# Mutating a nanobody against a bacterial acylphosphatase

Target, a bacterial acylphosphatase: MSRVKLRIRGRVQGVGFRHFARLEAEKYGLVGHTKNRIDGSVEIEVQGDKTSIQSFIGAMHIGPGYAEVGSVEITEIEENPYEKTFRVIF

Starting nanobody, numbered sequentially along its chain: DVQLVESGGGSVQAGGSLRLSCAASGKTSNLYLMGWFRQAPGKEREGVAAGFFGGNGRYYADSVKGRFTVSLDNAENTVYLQMNSLKPEDTALYYCAAVRLQRDGGTYTLRFAYWGQGTQVTVSS

Predicted complex (target, then binder):
């Protein structure tokens, strides 16, 4: 099990990105959260099986229909064993 | 610099199969993932599938899951898309894209840096 933090830049706010991220995380059994940042980026923390996280990263590069993903920054971070769901933070 | 060349497009009857290839050439070190996108006339481009040069993670759009399979050849820096049970709705120009891994300490930055010109897939009923 591992946890990563993603910072996603591009045309990624106001296009349903956080909802897309939650649906994809649930498909792969991943926990964590996603929020918009004031600089226009989307931040995601996602935790679970390494293969599932990799699949999720692939989905984030594609994004929902109107999104245009320019870059994804990925940082390994400490696990949170008590987190049980994936949440959208407003 | 990296160049991507798609091949394998063509015309096929519904229910048929095609295998697309995307070969990367040039400075291909640290390629991290390659993905397939498609665009039908009058529609927005959509992501289709993605595969990774390290690990077993794969992504498939819901519309193609179970019918399409992505695979990679690390030695040749090539990604394949096996398309089975093709439907007229799969008719589109299919593009390949590649992402290179750039490291900055404990942080990795991934960008779609390279795009191919596309290969046409036409599925007739």
């Amino acid at each position: 099990m591992s946890r990563v933090k993603l910072r996603i830049r591009g045309r990624v706010q106001g296009v349903g990105f956080r909802h897309f991220a939650r649906l994809e995380a649930e498909k792969y059994g991943l926990v964590g959260h996603t929020k918009n940042r004031i600089d226009g980026s989307v931040e995601i923390e996602v935790q679970g099986d390494k293969t599932s996280i990799q699949s999720f990263i692939g989905a984030m590069h594609i994004g929902p229909g109107y999104a245009e993903v320019g870059s994804v920054e990925i940082t390994e971070i400490e696990e949170n064993p008590y987190e049980k769901t994936f949440r959208v933070i407003f | 610099d990296v160049q991507l060349v798609e091949s394998g497009g063509g015309s096929v009857q519904a229910g048929g199969s095609l295998r697309l290839s995307c070969a990367a050439s040039g400075k291909t070190s640290n390629l991290y993932l390659m993905g397939w996108f498609r665009q039908a006339p009058g529609k927005e481009r959509e992501g289709v599938a993605a595969g990774f040069f390290g690990g077993n993670g794969r992504y498939y759009a819901d519309s193609v899951k179970g019918r399409f399979t992505v695979s990679l050849d690390n030695a040749e820096n090539t990604v394949y898309l096996q398309m089975n049970s093709l439907k007229p709705e799969d008719t589109a120009l299919y593009y390949c894209a590649a992402v290179r891994l750039q490291r900055d300490g404990g942080t990795y930055t991934l960008r779609f840096a390279y795009w191919g010109q596309g290969t046409q897939v036409t599925v007739s009923s």

Every structure here is modelled, and every effect on binding is a prediction, not a measurement.

## Trial 1: T28I, T107I, F112W

Nanobody Thr28 in CDR1 has no steady contact. In CDR3, Thr107 hydrogen-bonds to target Thr75, and Phe112 rests against target His61.

The mutant is far more likely to bind, by the model, and becomes the reference. Ile28 stays free, Ile107 lies against target Glu73, and Trp112 adds a hydrogen bond to the His61 backbone. Tryptophan's ring NH, which phenylalanine lacks, plausibly helps, though no mutation is isolated.

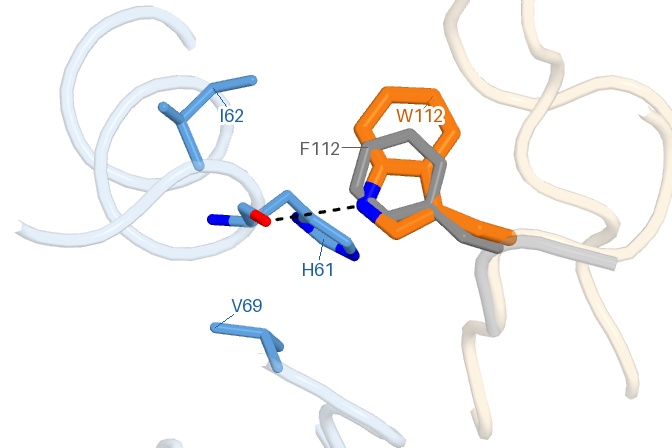
F112W near target His61, Ile62 and Val69, with the old side chain gray, the new one orange and target residues blue. In every panel, a dashed line is a polar contact in that particular model; only those that persist from model to model count as bonds in the text.

## Trial 2: G57D, Y59E, G106E

In CDR2, Gly57 makes a backbone hydrogen bond to target Gln54, while Tyr59 covers target Phe20, Glu24, Gly58, Ala59 and Ile62. CDR3's Gly106 grazes target Ile74 and Thr75.

The model finds binding far less likely, and the reference stands. No reliable complex emerges. Putting a charge on Tyr59's largely nonpolar footprint may be costly.

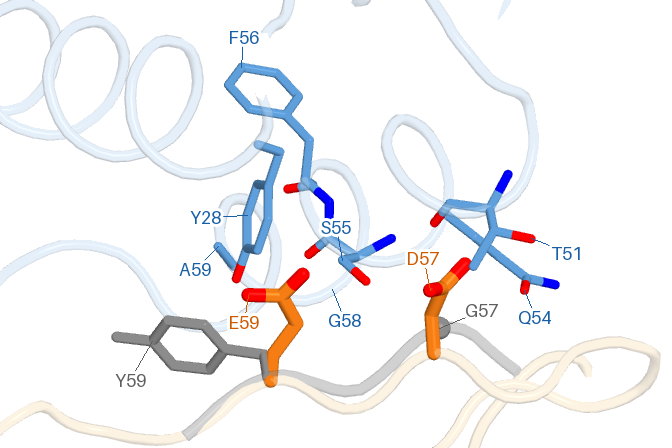
Y59E and G57D laid onto the earlier design's pose, near target Gln54, Ser55, Gly58 and Ala59.

## Trial 3: F52N, L110I, R111I

CDR2's Phe52 lies on the target helix at Gln54, Ile57 and Gly58. In CDR3, Leu110 touches target His61, Val72 and Ile74 and pairs backbones with Val72, while Arg111 meets target Ser71.

Predicted binding becomes far less likely, so all three are dropped. The model cannot place this mutant with confidence. Isoleucine, branching closer to the backbone, may fit Leu110's site poorly.

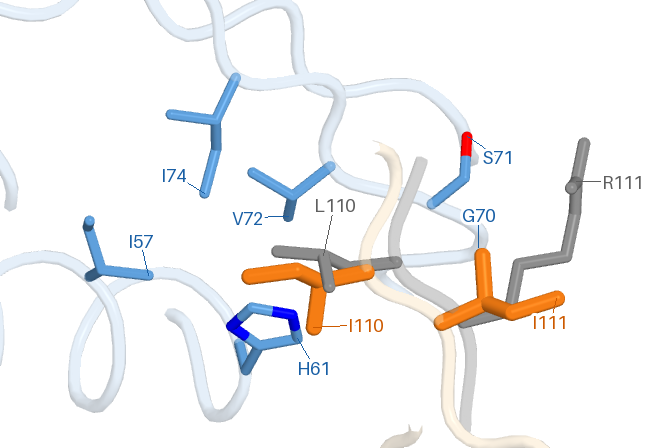
L110I and R111I near target His61, Ser71, Val72 and Ile74.

## Trial 4: N56Q, Y108V

CDR2's Asn56 makes a backbone hydrogen bond to target Gln54, and CDR3's Tyr108 pairs backbones with target Ile74.

The modelled chance of binding is about the same, and the reference stays. Gln56 only brushes Gln54, but Val108 keeps the pairing, which apparently needs no aromatic ring.

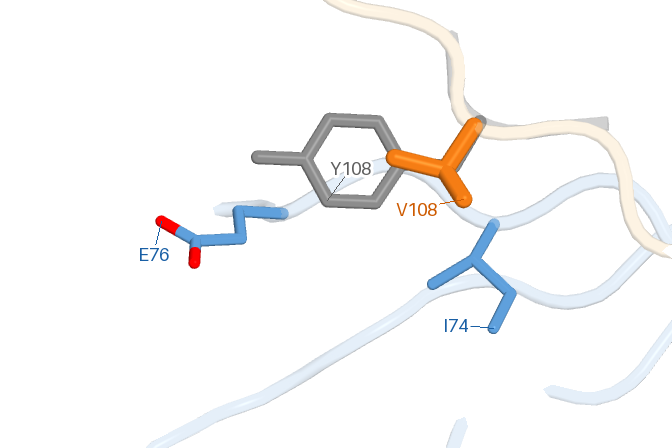
Y108V beside target Ile74 and Glu76.

## Trial 5: G57R

Nanobody Gly57, lacking a side chain, reaches target Gln54 through its backbone.

By the model, this mutant is more likely to bind, and it becomes the reference. Arg57 lies along target Ser55 and hydrogen-bonds to it and to target Tyr28. Framework Glu44 and Arg45 gain contacts with target Arg11, and Arg45 with Glu68, while some nonpolar contacts elsewhere lapse. This lone mutation earns the credit, probably because its long side chain reaches polar groups that glycine cannot.

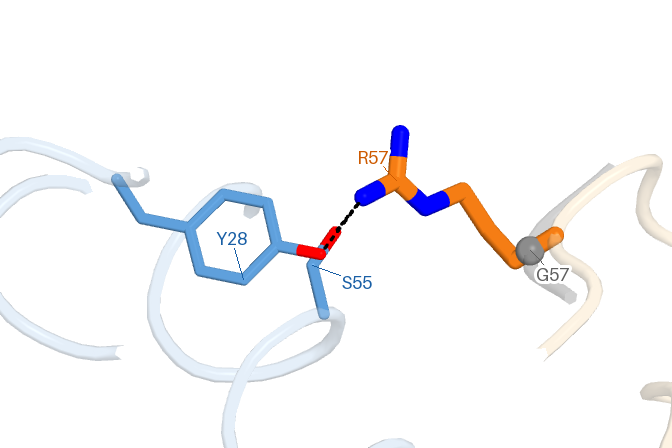
G57R near target Tyr28 and Ser55, with the old binder laid onto the new pose.

## Trial 6: G106Y, Y108I

Nanobody Gly106 skims target Ile74, Thr75 and Glu76, and Tyr108 holds the backbone pairing with Ile74.

Binding is predicted to be more likely, and both mutations enter the reference. Tyr106 makes only light contact, whereas Ile108 keeps the pairing and also nestles against Ile74. That nonpolar fit may explain the gain, as may framework Lys65 moving away from the like-charged target Lys27.

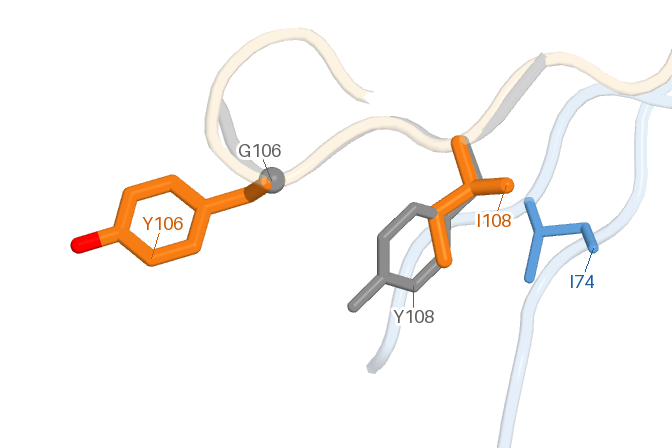
Y108I and G106Y beside target Ile74.

## Trial 7: Y32H, V99Q, I107W

CDR1's Tyr32 grazes target Ile57 and His61. In CDR3, Val99 touches His61, and Ile107 touches target Glu73.

This combination is far less likely to bind, by the model, and is discarded. His32 has no steady partner, Gln99 hydrogen-bonds to His61, and Trp107 spreads over target Lys5, Glu73, Ile74 and Thr75. However, nanobody Ile108 and Leu110 lose their side-chain contact with Ile74, so the added contacts may displace more useful ones.

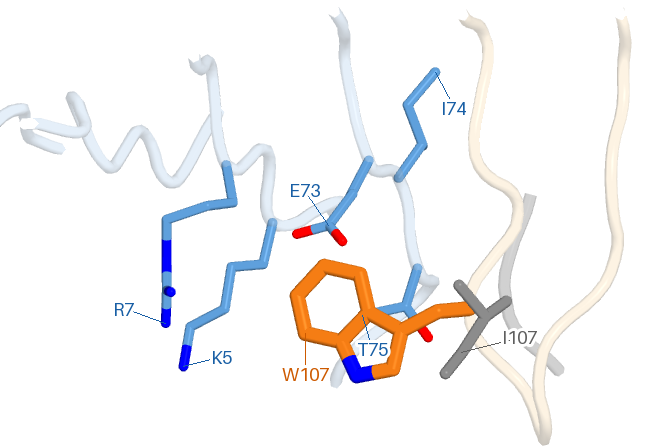
I107W near target Lys5, Glu73, Ile74 and Thr75.

## Trial 8: F52Y

Nanobody Phe52 now only skims target Gln54 and Gly58.

The model sees essentially no change in the likelihood of binding, so phenylalanine stays. Tyr52 makes no steady contact, suggesting that its hydroxyl finds no partner in this setting.

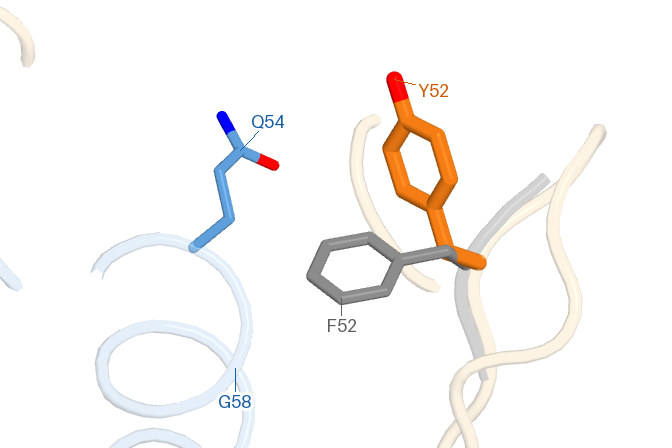
F52Y near target Gln54 and Gly58.

## Trial 9: G54S, R57K, Y106G

CDR2's Gly54 has no steady contact, Arg57 hydrogen-bonds to target Gln54 and Ser55, and Tyr106 brushes target Ile74 and Thr75.

Binding is about as likely as before, by the model, and the reference holds. Ser54 stays free, Gly106 remains peripheral, and Lys57 only grazes target Tyr28 and Ser55. Arginine's particular hydrogen bonds thus seem dispensable when another long, positive side chain replaces it. Tyr106 appears to add little.

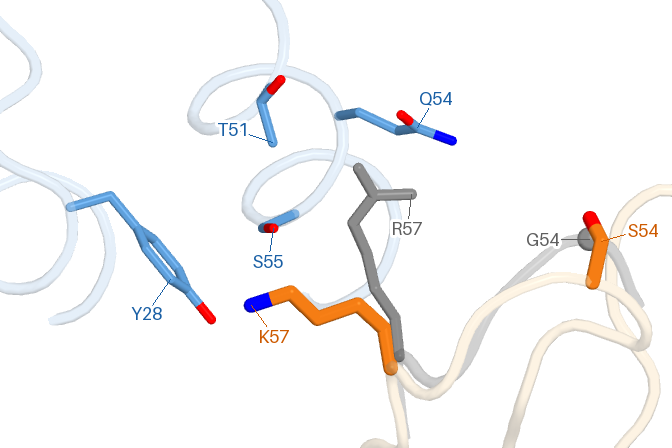
R57K and G54S near target Tyr28, Thr51, Gln54 and Ser55.

## Trial 10: Y106N, L110T, W112F

Nanobody Tyr106 lightly touches the target strand, and Leu110 bridges target His61 and Ile74. Trp112 rests on and hydrogen-bonds to His61, and pairs backbones with target Gly70.

The predicted likelihood of binding falls sharply, and none is kept. Asn106 stays peripheral. Thr110 gains hydrogen bonds to target His61 and Val72 but leaves Ile74, while Phe112 loses the bond to His61. Framework contacts with target Arg11 and Glu68 also lapse. The new polar bonds seem poor compensation.

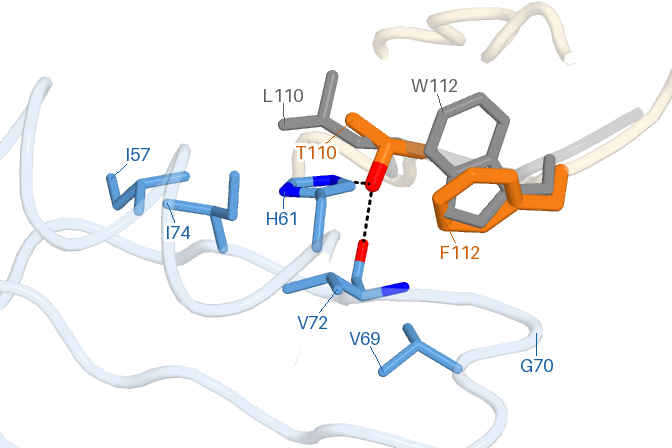
L110T and W112F near target His61, Val69, Val72 and Ile74.

## Trial 11: Y59D, L110I

Nanobody Tyr59 covers target Gly58 and Ala59 and hydrogen-bonds to the target's Ser55 backbone. Leu110 sits between target His61 and Ile74.

The model rates the pair far less likely to bind, leaving the reference unchanged. It finds no dependable arrangement. As in trials 2 and 3, an acid at 59 or a branched shape at 110 could be responsible.

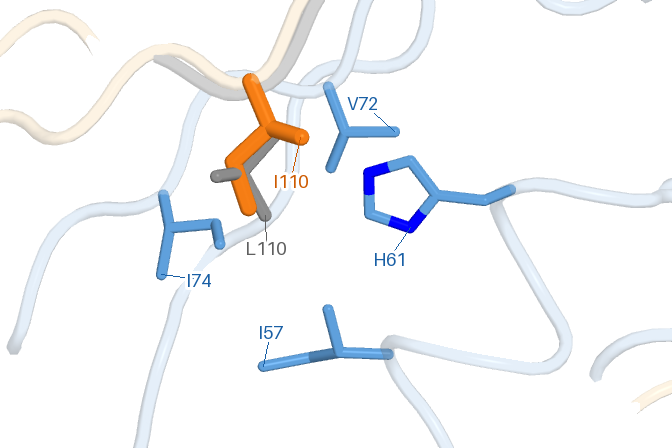
L110I near target Ile57, His61, Val72 and Ile74.

## Trial 12: S29D, F52L, L110E

CDR1's Ser29 has no steady contact, Phe52 skims target Gln54 and Gly58, and Leu110 spans target His61 and Ile74.

By the model, the mutant is less likely to bind, and it is set aside. Asp29 and Leu52 hold no steady contacts. Glu110 hydrogen-bonds to His61 and still reaches Ile74, but nanobody Ile108 loses its side-chain contact there. Glutamate may supply the reach while paying to bring a charge into nonpolar surroundings.

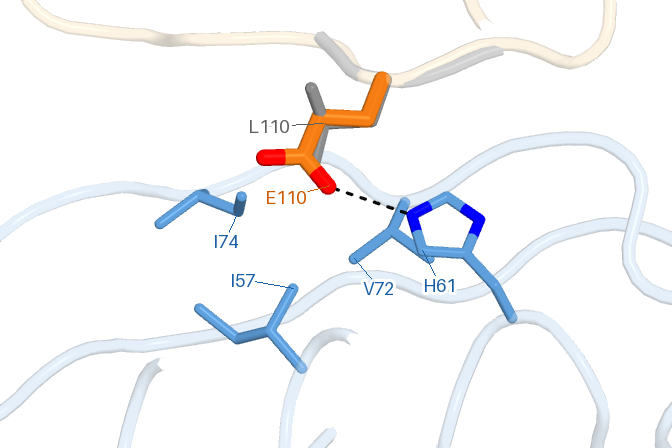
L110E near target Ile57, His61, Val72 and Ile74.

## Trial 13: Y32E, L33M, F52Y

In CDR1, Tyr32 brushes target Ile57 and His61, and Leu33 leans on His61. Phe52 lightly touches target Gln54 and Gly58.

This mutant is more likely to bind, by the model, and is the new reference. Glu32 has no steady contact, and Met33 stays on His61. Tyr52 settles against Gln54 and Gly58, hydrogen-bonding to their backbones, while nanobody Arg57 gains a bond to the target's Thr51 backbone. Since F52Y alone was neutral, the CDR1 mutations probably matter, perhaps by letting CDR2 sit closer.

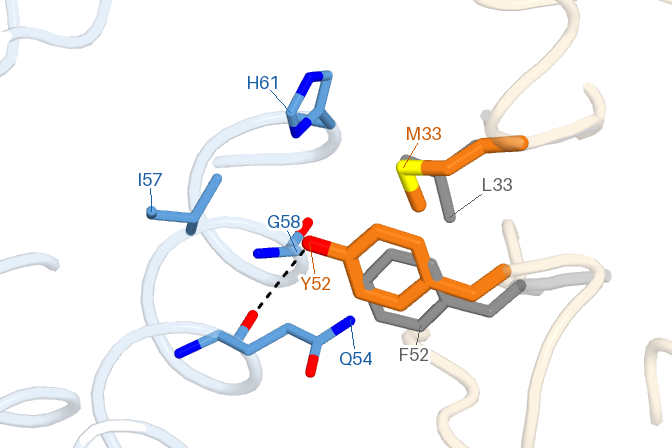
F52Y and L33M near target Gln54, Ile57, Gly58 and His61.

## Trial 14: A50V, Y52F, R111Y

CDR2's Ala50 touches target Ile62, Tyr52 bonds to the target backbone at Gln54 and Gly58, and Arg111 meets target Ser71.

Modelled binding is much less likely, so the reference remains. All three keep their neighbors, but Phe52 lacks the hydrogen bonds, and framework contacts with target Arg11 and Glu68 disappear. Extra bulk at 50 or 111 may shift the nanobody, though the contacts do not settle the cause.

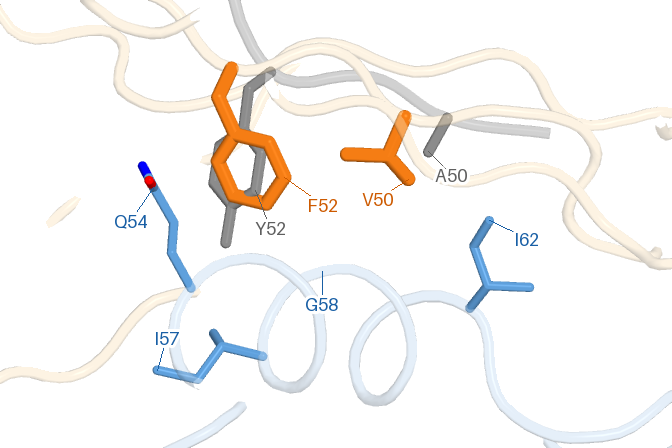
Y52F and A50V near target Gln54, Gly58 and Ile62.

## Trial 15: R57I, W112V

Nanobody Arg57 hydrogen-bonds to target Thr51, Gln54 and Ser55. Trp112 covers and bonds to target His61, and pairs with target Gly70.

The model makes this design far less likely to bind, and neither mutation survives. Ile57 touches Gln54 and Ser55 without hydrogen bonds, and Val112 keeps Gly70 but abandons His61. Weakening both holds on the helix probably explains the drop.

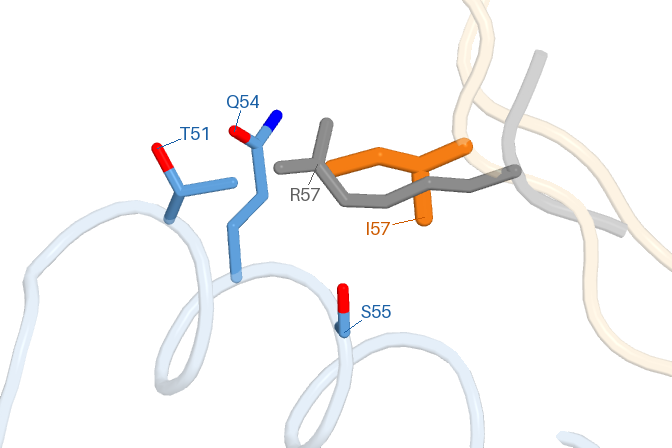
R57I near target Thr51, Gln54 and Ser55.

## Trial 16: M33A, Y59W, I108V

Nanobody Met33 touches target His61, Tyr59 lies along target Ser55, Gly58 and Ala59, and Ile108 pairs with target Ile74.

Binding becomes far less likely in the prediction, and the reference is retained. The mutant's position on the target is uncertain. Valine at 108 was tolerated earlier, so a gap at 33 or crowding at 59 is the likelier cause.

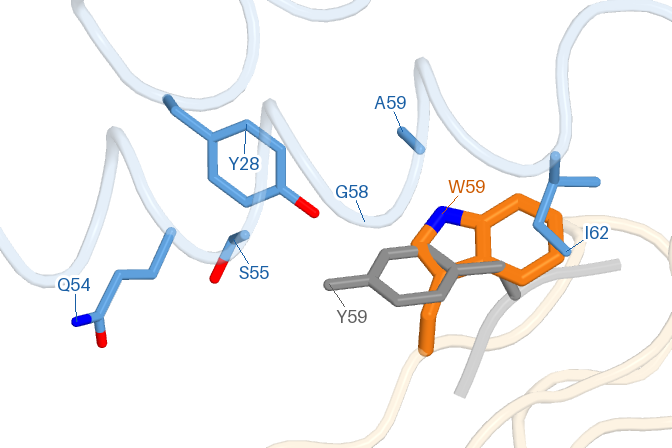
Y59W near target Ser55, Gly58, Ala59 and Ile62.

## Trial 17: Y52D, I107T

Nanobody Tyr52 hydrogen-bonds to the target backbone at Gln54 and Gly58, while Ile107 rests on target Glu73.

The mutant is about equally likely to bind, by the model, and is not adopted. Asp52 has no steady contact, and Thr107 regains its hydrogen bond to target Thr75. Unless that compensates, Tyr52's bonds matter less than their appearance suggests.

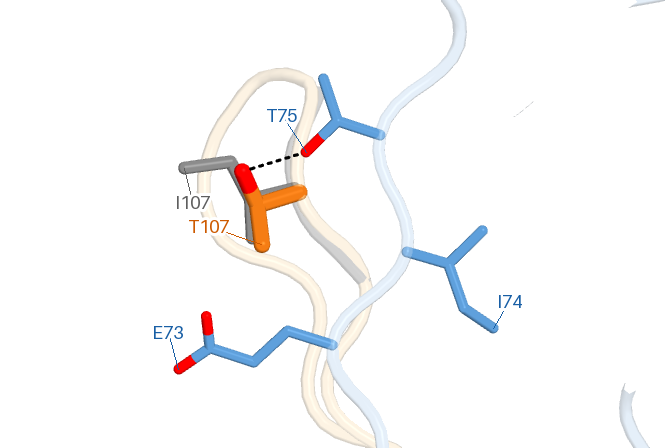
I107T near target Glu73, Ile74 and Thr75.

## Trial 18: M33N, L110M, W112H

Nanobody Met33, Leu110 and Trp112 all touch target His61, and the latter two pair backbones with target Val72 and Gly70, respectively.

By the model, binding is far less likely, and the reference stays. No trustworthy complex forms, plausibly because the nonpolar cluster around His61 is altered on several sides at once.

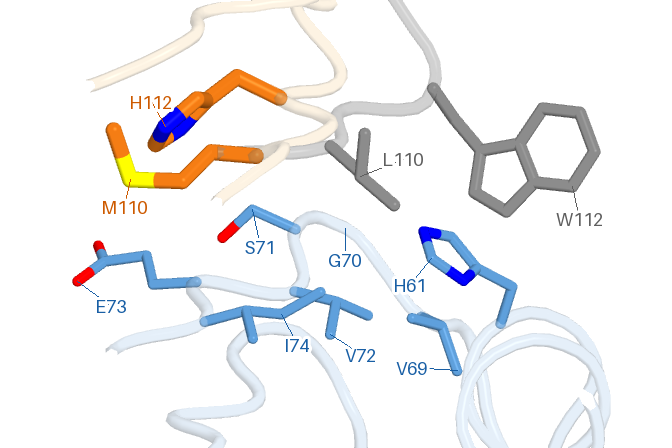
L110M and W112H near target His61, Gly70, Val72 and Ile74.

## What the predictions favor

The best design comes from trial 13. It carries T28I, Y32E, L33M, F52Y, G57R, G106Y, T107I, Y108I and F112W, has a confidently modelled interface, and is predicted to be far more likely to bind than the start.

Final nanobody: DVQLVESGGGSVQAGGSLRLSCAASGKISNLEMMGWFRQAPGKEREGVAAGYFGGNRRYYADSVKGRFTVSLDNAENTVYLQMNSLKPEDTALYYCAAVRLQRDGYIITLRWAYWGQGTQVTVSS

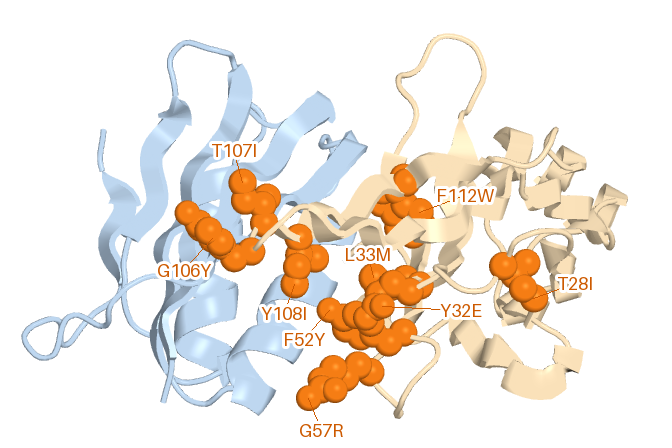
The final complex, with the target pale blue, the binder pale orange and side chains that differ from the start as orange spheres.

The predictions favor a binder that holds a target strand and helix together. Nanobody positions 108, 110 and 112 pair backbones with target Ile74, Val72 and Gly70. Isoleucine suits 108, leucine at 110 bridges Ile74 and His61, and tryptophan at 112 both covers His61 and bonds to its backbone. Methionine or leucine at 33 and valine at 99 complete this nonpolar cluster.

Along the helix, the model favors a long, positive side chain at nanobody position 57 near target Gln54 and Ser55, and tyrosine at 59 over target Gly58 and Ala59. Framework Glu44 and Arg45 complement the charges of target Arg11 and Glu68. Nanobody positions 52, 106 and 107 accept some variety.

The changes to avoid are replacing Tyr59, Leu110 or Trp112, shrinking residue 33, and putting an acidic or nonpolar side chain at 57. Each such design is predicted to be less likely to bind, although all carry several mutations, so individual blame remains an inference.